The binder covered a largely helical face of a recombinase from Achromobacter. Leucine, methionine, phenylalanine and alanine side chains made the middle of this surface hydrophobic, while arginines and a histidine offered polar partners around it.

Target sequence: MKGKPRTAVERRFHDLLCSVVGCAACRFGHSVVTHHVSVHHMRGRTRPGVQFFVLPLCAGHHQKGTGASWMKSVHEDKAEFVTRYGTQEHLLRLCVMFVLARGHNVPDAALCAAGIDPQVAAAALAMRQEGEGGAS

Starting design, an 87-residue minibinder: MKEKKEKIIKKLKYIYKELKKMDGLSEKEKREFMKKLLSKEDIAESLKEMLYNFPEEFIQFLWSVEKKMSDEGYDLFLDKLFKKLFK

Folding the sequences together gives this model.
């Protein structure tokens, strides 16, 4: 594959998305959970930080669709994908929020890509851990 | 912008007051309470606004709910919430 190998931080973020969220379009758009997904790059592969502008998508939503008329793949028809599932930026924010909501750490670069201040996320996590440690 | 934030802060005060009502409820009662709270249209709209424009307040709200529910109850709450936030 062309381009640089993923860093450990980038790989962990991609693994979190795939394992925690699964297909973002299935989960948020159809209330269906599937973890049979791959990583879609929203901004190509050559710009700085591209590995944090990503969505976990199943084959039907990522590549050319299966046979299901209700699925629109982002590579087949981006405009229809956005019409049915929202902007890719909206979906990224939902994914990162969902991962945070499930108690996982999200790297600062991914938080920034989703429009979340890393200092506020860290402060909220510290408060959450204090409640856990302080209460018996 | 300033007016929108003040409106959200007022809604959060109401929501946190409602969340205190779960203290002392059984886990089954807490799940039903949260289901009813999320069914209110003004609550759902305020949470959508927080997700898009006030993500820090949104995160803090989520973890405040986590502290009041079991792991299983919180997972069910998240599924319902994110379904409503997506539309």
């Amino acid at each position: 594959m062309k381009g640089k190998p993923r860093t450990a931080v980038e790989r962990r973020f991609h693994d979190l998305l795939c394992s925690v969220v699964g297909c973002a379009a299935c989960r948020f758009g159809h209330s269906v959970v599937t973890h049979h997904v791959s990583v879609h790059h929203m901004r190509g592969r050559t710009r700085p930080g591209v590995q944090f502008f990503v969505l976990p998508l199943c084959a039907g939503h990522h590549q050319k669709g299966t046979g299901a008329s209700w699925m629109k793949s982002v590579h087949e028809d981006k405009a229809e994908f956005v019409t049915r599932y929202g902007t890719q930026e909206h979906l990224l924010r939902l994914c990162v929020m969902f991962v945070l909501a499930r108690g996982h750490n999200v790297p600062d670069a991914a938080l920034c890509a989703a429009g979340i201040d890393p200092q506020v996320a860290a402060a909220a996590l510290a408060m959450r851990q204090e409640g856990e440690g302080g209460a018996s | 912008m300033k007016e929108k934030k003040e409106k959200i802060i007022k809604k959060l005060k109401y929501i946190y007051k409602e969340l205190k009502k779960m203290d002392g409820l059984s886990e089954k009662e807490k799940r039903e309470f949260m289901k009813k709270l999320l069914s209110k249209e003004d609550i759902a709209e305020s949470l959508k606004e927080m997700l898009y424009n006030f993500p820090e307040e949104f995160i803090q709200f989520l973890w405040s709910v986590e502290k009041k529910m079991s792991d299983e109850g919180y997972d069910l709450f998240l599924d319902k919430l994110f379904k409503k936030l997506f539309k």

All structures and binding effects described here were computed, not measured. Each mutant was made from, and compared with, the best design up to that point, called the template.

## Mutant 1: L78A

Leu78, in binder helix 5, lay against the target's Ala101 and Arg102. Its replacement by alanine was computed to be unfavorable, and the template was kept. No reliable binding pose emerged. A methyl group was probably too short to fill the space that leucine had occupied.

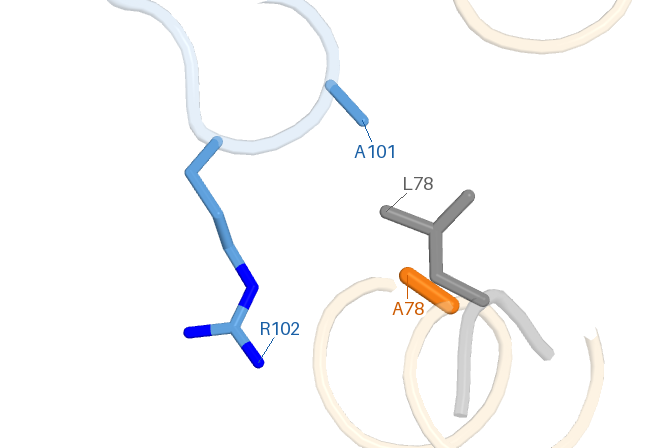
L78A beside Ala101 and Arg102, with the old side chain gray, the new one orange and target residues blue. The close-ups each come from a single predicted structure, whose polar contacts are dashed; the text counts only contacts that most of the models share.

## Mutant 2: L51G/I59R/E66R/F86L

Binder Leu51 and Ile59 both touched target Met97, Glu66 formed a salt bridge with target Arg128, and Phe86 rested on target Phe28, Gly29 and Tyr85. Computed binding went down sharply, and the mutant was dropped. Its pose was uncertain. Putting arginine on a hydrophobic patch and facing Arg128 with a like charge were plausible causes, but neither was tested alone.

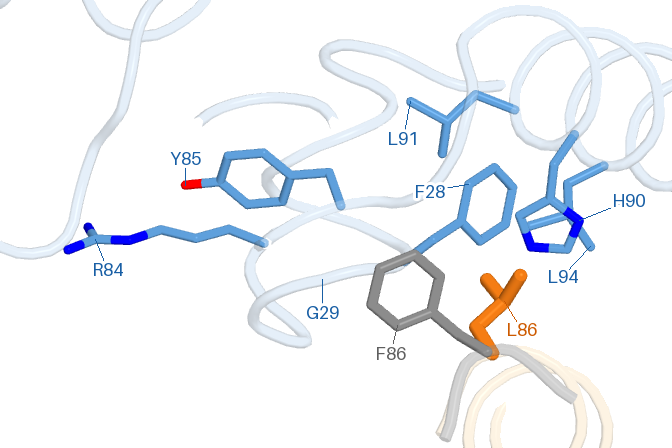
F86L, laid onto the template's pose, near target Phe28, Gly29 and Tyr85.

## Mutant 3: F86W

Binder Phe86, near the end of helix 5, sat against target Phe28, Gly29 and Tyr85. With tryptophan there, computed binding was essentially unchanged, so the template stayed. The indole kept those neighbors, reached target Arg84 and hydrogen-bonded to the backbone of Phe28. Extra aromatic surface apparently offered no net benefit here.

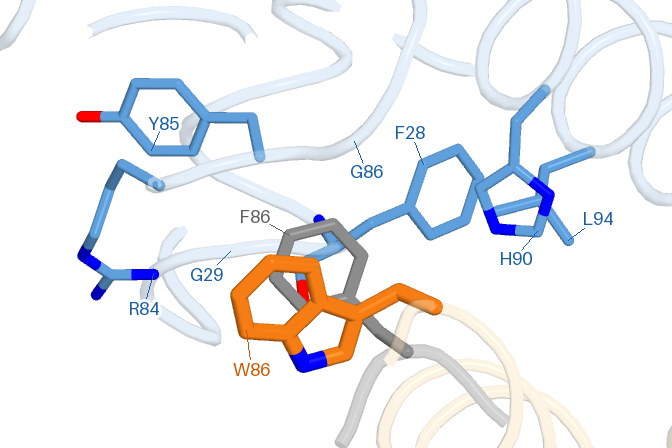
F86W among target Phe28, Gly29, Arg84, Tyr85 and His90.

## Mutant 4: F58H/Y74Q

Phe58, in binder helix 4, contacted target Met97, and Tyr74, in helix 5, hydrogen-bonded to the backbone of target Ala101. The pair of replacements was computed to be strongly unfavorable and was discarded. The binder could not be placed with confidence. Losing hydrophobic cover over Met97, tyrosine's long reach, or both may have been responsible.

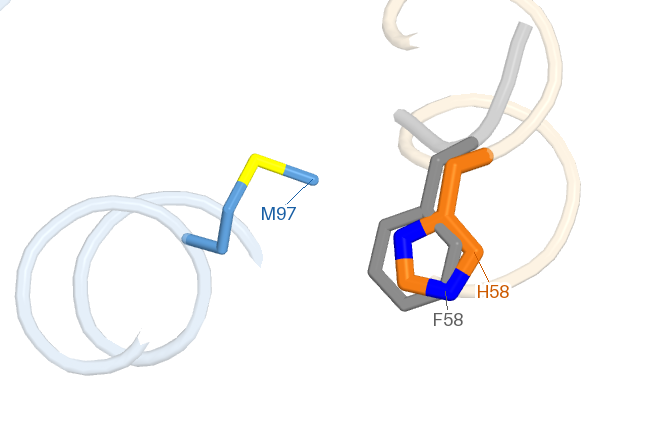
F58H next to target Met97.

## Mutant 5: I59L

Ile59, in binder helix 4, lay between target Met97 and Ala124. Computed binding went up with leucine, and this mutant became the template. Leu59 retained both contacts and added target Leu100. Elsewhere, binder Tyr52 gained contact with target Arg93, while binder Trp63 lost its hydrogen bond to the Leu100 backbone. Leucine branches farther from the main chain than isoleucine, which probably fitted this hydrophobic patch better.

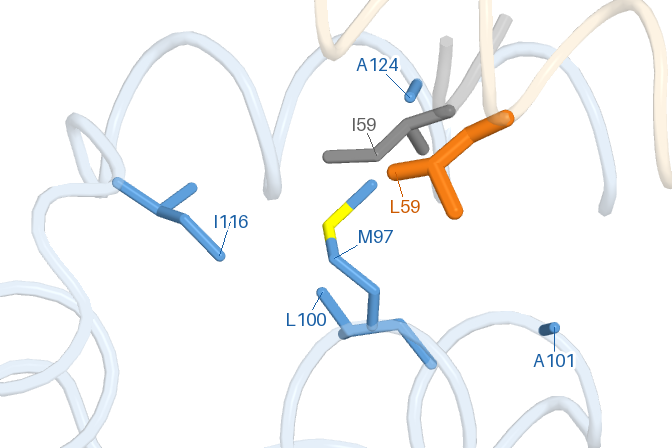
I59L with target Met97, Leu100 and Ala124.

## Mutant 6: F86N

In the new template, binder Phe86 touched target Phe28, Gly29, Arg84, Tyr85 and Leu91, and made a backbone hydrogen bond with His90. Asparagine was computed to be favorable and was carried forward. It hydrogen-bonded to the backbones of target Phe28 and Tyr85 and lay against Phe28 and Leu94; binder Trp63 also regained its hydrogen bond. Since tryptophan had bonded to Phe28 without benefit, the likely advantage was a compact amide able to meet backbone groups on both sides.

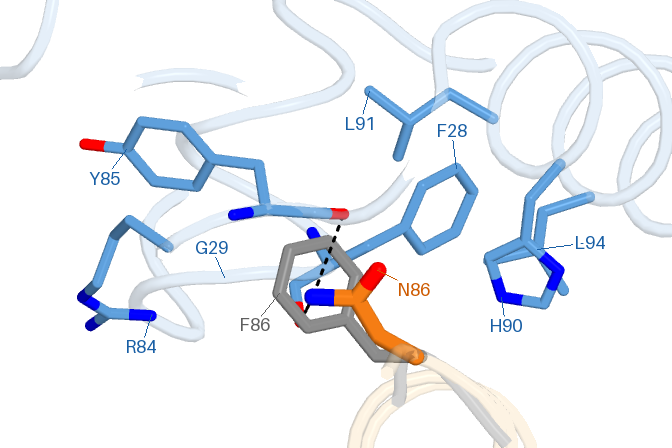
F86N near target Phe28, Tyr85 and Leu94.

## Mutant 7: L51E/W63F

Leu51, in binder helix 3, touched target Leu94 and Met97 and made a backbone hydrogen bond with Arg93. Binder Trp63 contacted target Ala124, Leu125 and Arg128 and bonded to the Leu100 backbone. Together the replacements sent computed binding up, and both entered the template.

Glu51 traded hydrophobic contacts for a salt bridge with target Arg93 and a hydrogen bond to His90, which binder Tyr52 no longer bonded to. Phe63 settled against target Ala101, Ala124 and Arg128. The charge pair or the smaller ring could have helped, but their effects were not separated.

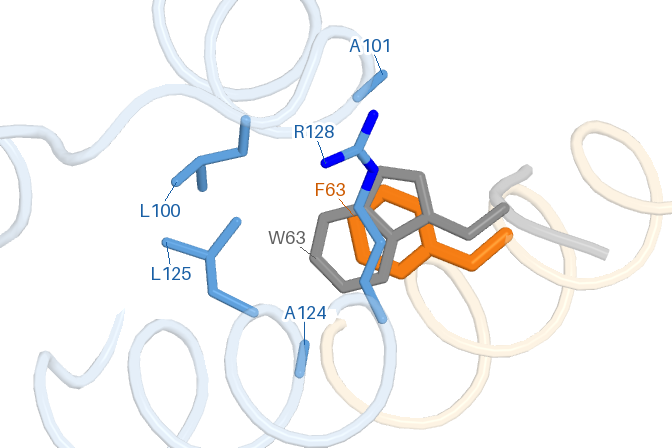
W63F with target Leu100, Ala101, Ala124, Leu125 and Arg128.

## Mutant 8: S26T/E51F

Ser26, in a binder loop, had no lasting target contact, whereas Glu51 engaged target His90 and Arg93. The mutant was computed to be about neutral and was not adopted. Thr26 remained uninvolved. Phe51 covered target Arg93, Leu94 and Met97, and binder Tyr52 recovered its bond to His90. These gains may have offset the lost salt bridge.

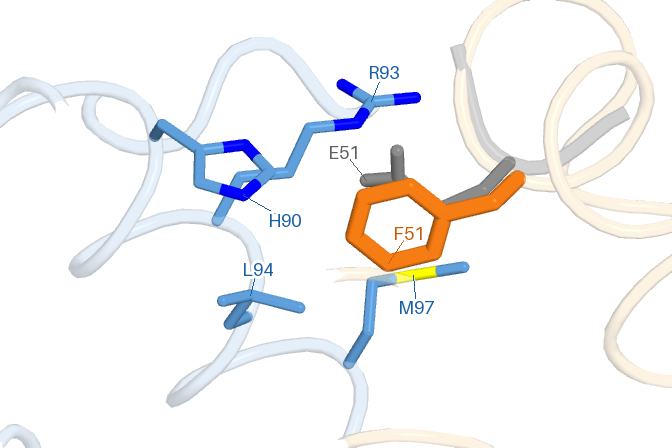
E51F beside target His90, Arg93, Leu94 and Met97.

## Mutant 9: Y52E/P55L/D79Q/N86S

Binder Tyr52 made a backbone hydrogen bond with target Arg93, Pro55 touched target Val120, Asp79 paired with target Arg27, and Asn86 contacted target Phe28 and the Tyr85 backbone. A steep fall in computed binding left the template in place. No dependable pose was found. Serine may have been too short to stand in for asparagine, although any of the replacements could have contributed.

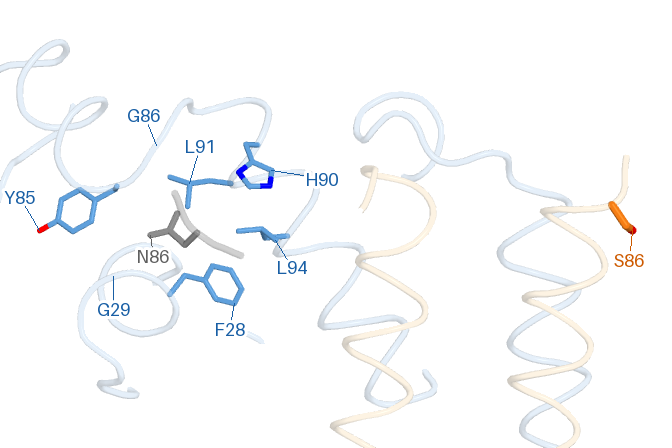
N86S, superimposed on the template's pose, near target Phe28 and Tyr85.

## Mutant 10: Y52W/K67I/D75N/N86D

Binder Tyr52 and Asn86 had the contacts just described, Lys67 grazed target Gly131, and Asp75 formed a salt bridge with target Arg102. This combination was computed to be highly unfavorable and was set aside. The pose was unresolved. Asn75 lacked the charge to pair with Arg102, and Asp86 lacked a side-chain donor for backbone carbonyls; both were possible explanations.

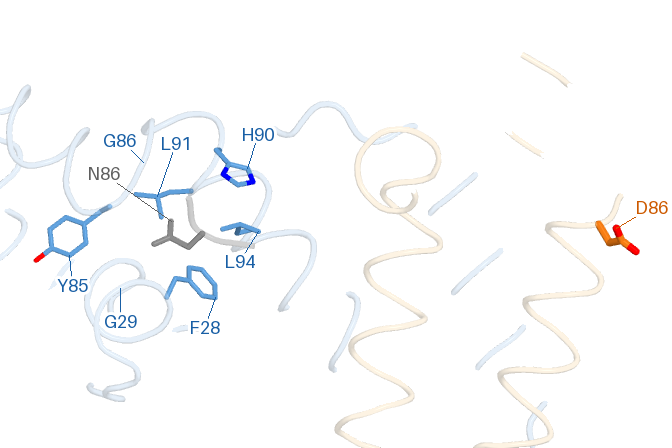
N86D, laid onto the template's pose, near target Phe28, Tyr85 and His90.

## Mutant 11: D79S

Asp79, in binder helix 5, formed a salt bridge with target Arg27. Serine left computed binding about level, and aspartate was retained. Ser79 still hydrogen-bonded to Arg27, while binder Asp75 picked up a salt bridge to it and Asp71 paired with target Arg102. Neighboring acids seemed able to compensate.

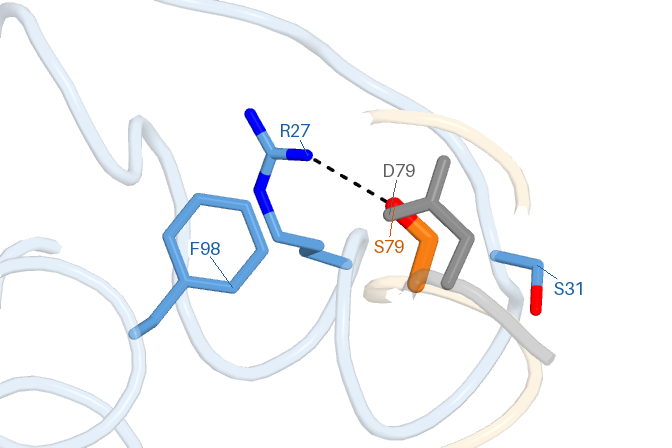
D79S with target Arg27, Ser31 and Phe98.

## Mutant 12: F63Y

Binder Phe63 lay against target Ala101, Ala124 and Arg128. Adding a hydroxyl made little difference to computed binding, and the template stood. Tyr63 kept these contacts, touched target Leu100 and hydrogen-bonded to its backbone. That bond perhaps only repaid the cost of taking the hydroxyl out of water.

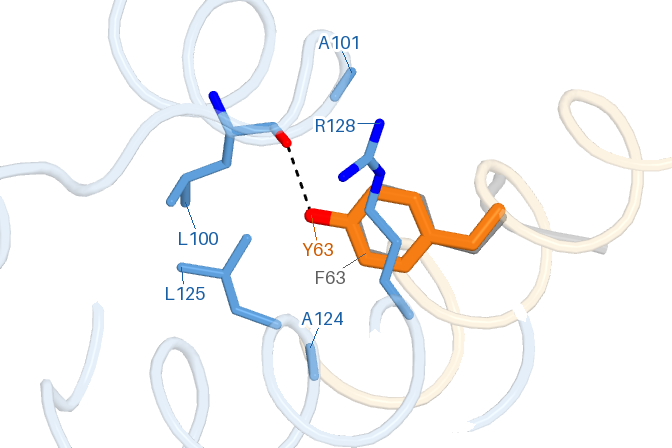
F63Y among target Leu100, Ala101, Ala124 and Arg128.

## Mutant 13: M34K

Met34, in binder helix 2, had no persistent contact with the target. Computed binding went far down with lysine, which was rejected. Lys34 made no persistent contact either, so the interface did not explain the result. A charge may have disturbed the binder's own hydrophobic packing.

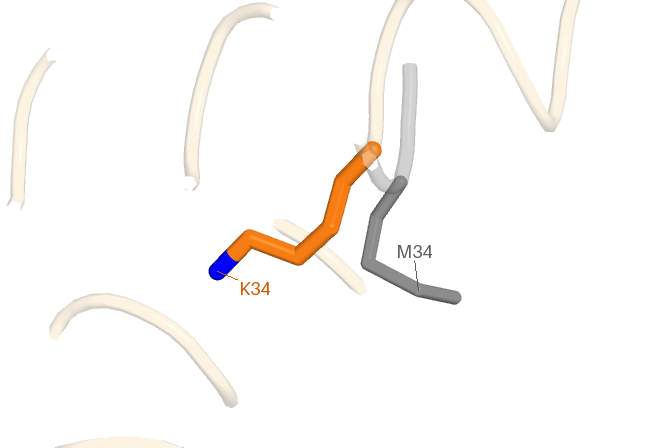
M34K, with no target residue close enough to be drawn.

## Mutant 14: E51H/L59K/E66Q/K83I

Binder Glu51 and Glu66 paired with target Arg93 and Arg128, respectively. Leu59 touched target Met97, Leu100 and Ala124, and Lys83 brushed target Phe28, Gly29 and Ser31. The set was computed to be very unfavorable and was not kept. No convincing pose remained. As in mutant 2, position 59 became positive and position 66 lost its acid, making these likely, though unisolated, causes.

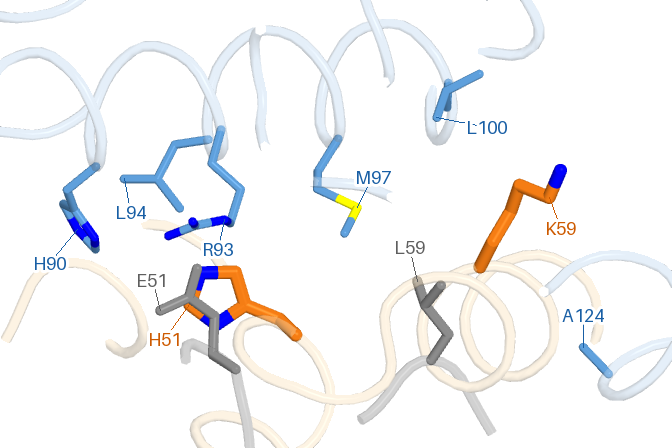
E51H/L59K with target His90, Arg93, Met97, Leu100 and Ala124.

## Mutant 15: E51F

Binder Glu51, partner of target His90 and Arg93, was now replaced on its own. Computed binding held roughly steady, and the template did not change. Phe51 again covered target Arg93, Leu94 and Met97, and binder Tyr52 bonded to His90. This site apparently accepted either an acid for arginine's charge or a ring for the adjoining hydrophobic surface.

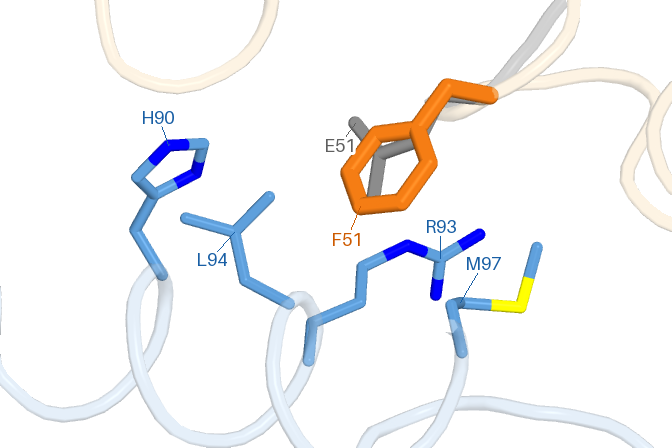
E51F against target Arg93, Leu94 and Met97.

## Mutant 16: L62W

Leu62, in binder helix 4, rested on target Ala101. Tryptophan was computed to be markedly unfavorable, so leucine stayed. Trp62 reached target Met97 and Phe98 as well as Ala101. The wider contact did not account for the loss; the bulky indole probably crowded the middle of the interface.

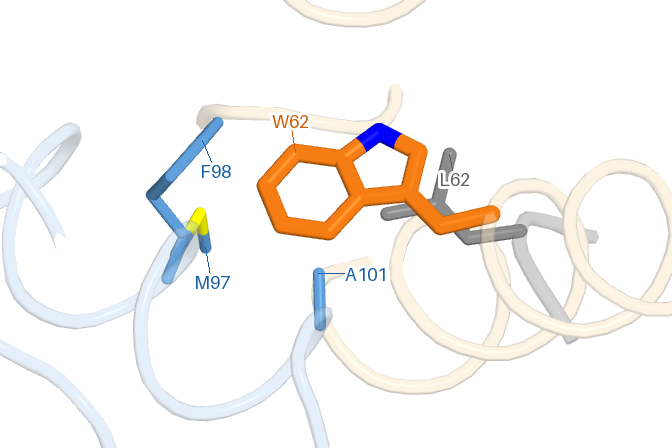
L62W beside target Met97, Phe98 and Ala101.

## Mutant 17: M1S/E51F/E56L/K83E

Binder Met1 had no steady target contact, Glu51 engaged target His90 and Arg93, Glu56 touched target Val120, and Lys83 skimmed target Phe28, Gly29 and Ser31. Computed binding went up, making this mutant the template.

Ser1 stayed out of the interface, and Phe51 packed as before. Leu56 lay on target Ala123 and Ala124, Glu83 hydrogen-bonded to target Ser31, and binder Tyr52 and Asn86 bonded to target His90. Because E51F alone had been neutral, the gain plausibly involved leucine's fit over the alanines or the new bond to Ser31, but neither was isolated.

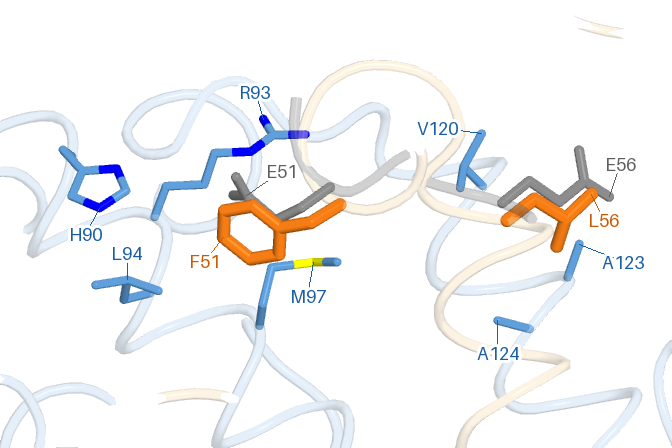
E51F/E56L with target Arg93, Leu94, Met97, Val120, Ala123 and Ala124.

## Mutant 18: L25M/L56E/F63Y/S64E

Binder Leu25, in a loop, had no regular target contact, and Ser64 only grazed target Gly133. Leu56 covered target Ala123 and Ala124, while Phe63 touched target Ala101, Ala124 and Arg128. The replacements were computed to be unfavorable, and the template was retained.

Met25 and Glu64 made no steady contact. Glu56 touched target Val120 and Ala123, and Tyr63 shifted to target Met127 and Arg128, so both had left Ala124. F63Y had been neutral in an earlier template, which cast some suspicion on L56E without establishing it as the cause.

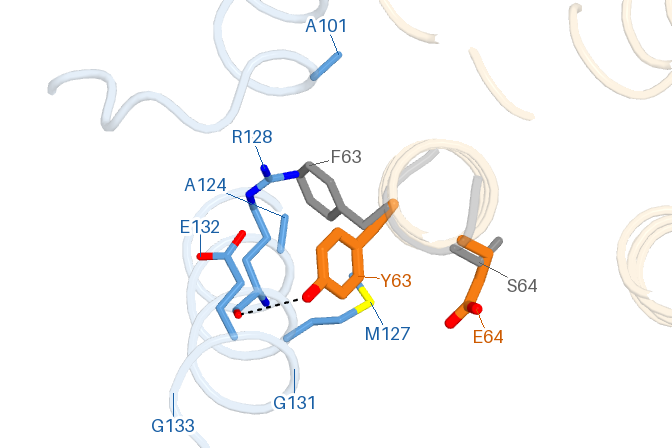
F63Y/S64E near target Ala124, Met127, Arg128 and Gly133.

## What the target wanted from a binder

Mutant 17 was the best design overall, differing from the start by M1S/L51F/E56L/I59L/W63F/K83E/F86N. Its computed binding was far above that of the starting design, and its interface was predicted with confidence.

Final sequence: SKEKKEKIIKKLKYIYKELKKMDGLSEKEKREFMKKLLSKEDIAESLKEMFYNFPLEFLQFLFSVEKKMSDEGYDLFLDKLFEKLNK

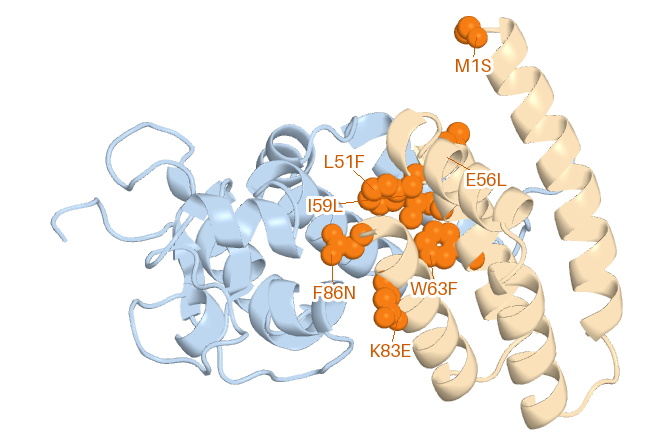
The final complex, with the target pale blue, the binder pale orange and side chains that differ from the start as orange spheres.

The predictions favored a closely fitted hydrophobic center. Binder Phe58, Leu59, Leu62, Leu78 and Phe82 covered the target surface around Met97, Phe98, Leu100 and Ala101, with leucine preferred at 59, 62 and 78. Toward target Ala124, phenylalanine or tyrosine served at binder position 63, and leucine at 56 belonged to the best combination.

Around that center, the favored designs kept binder Glu66 opposite target Arg128, Asp75 opposite Arg102, and Tyr74 bonded to the Ala101 backbone, although these were changed only in combinations. Asparagine was preferred to aromatic rings at binder position 86, beside target Phe28 and His90. Position 51 accepted glutamate or phenylalanine, and position 79 aspartate or serine.

The predictions argued against shrinking binder Leu78 to alanine, enlarging Leu62 to tryptophan, or putting lysine at 34, even though that position made no steady target contact. Less directly, they also warned against combining a positive charge at binder position 59 with loss of the acid at 66.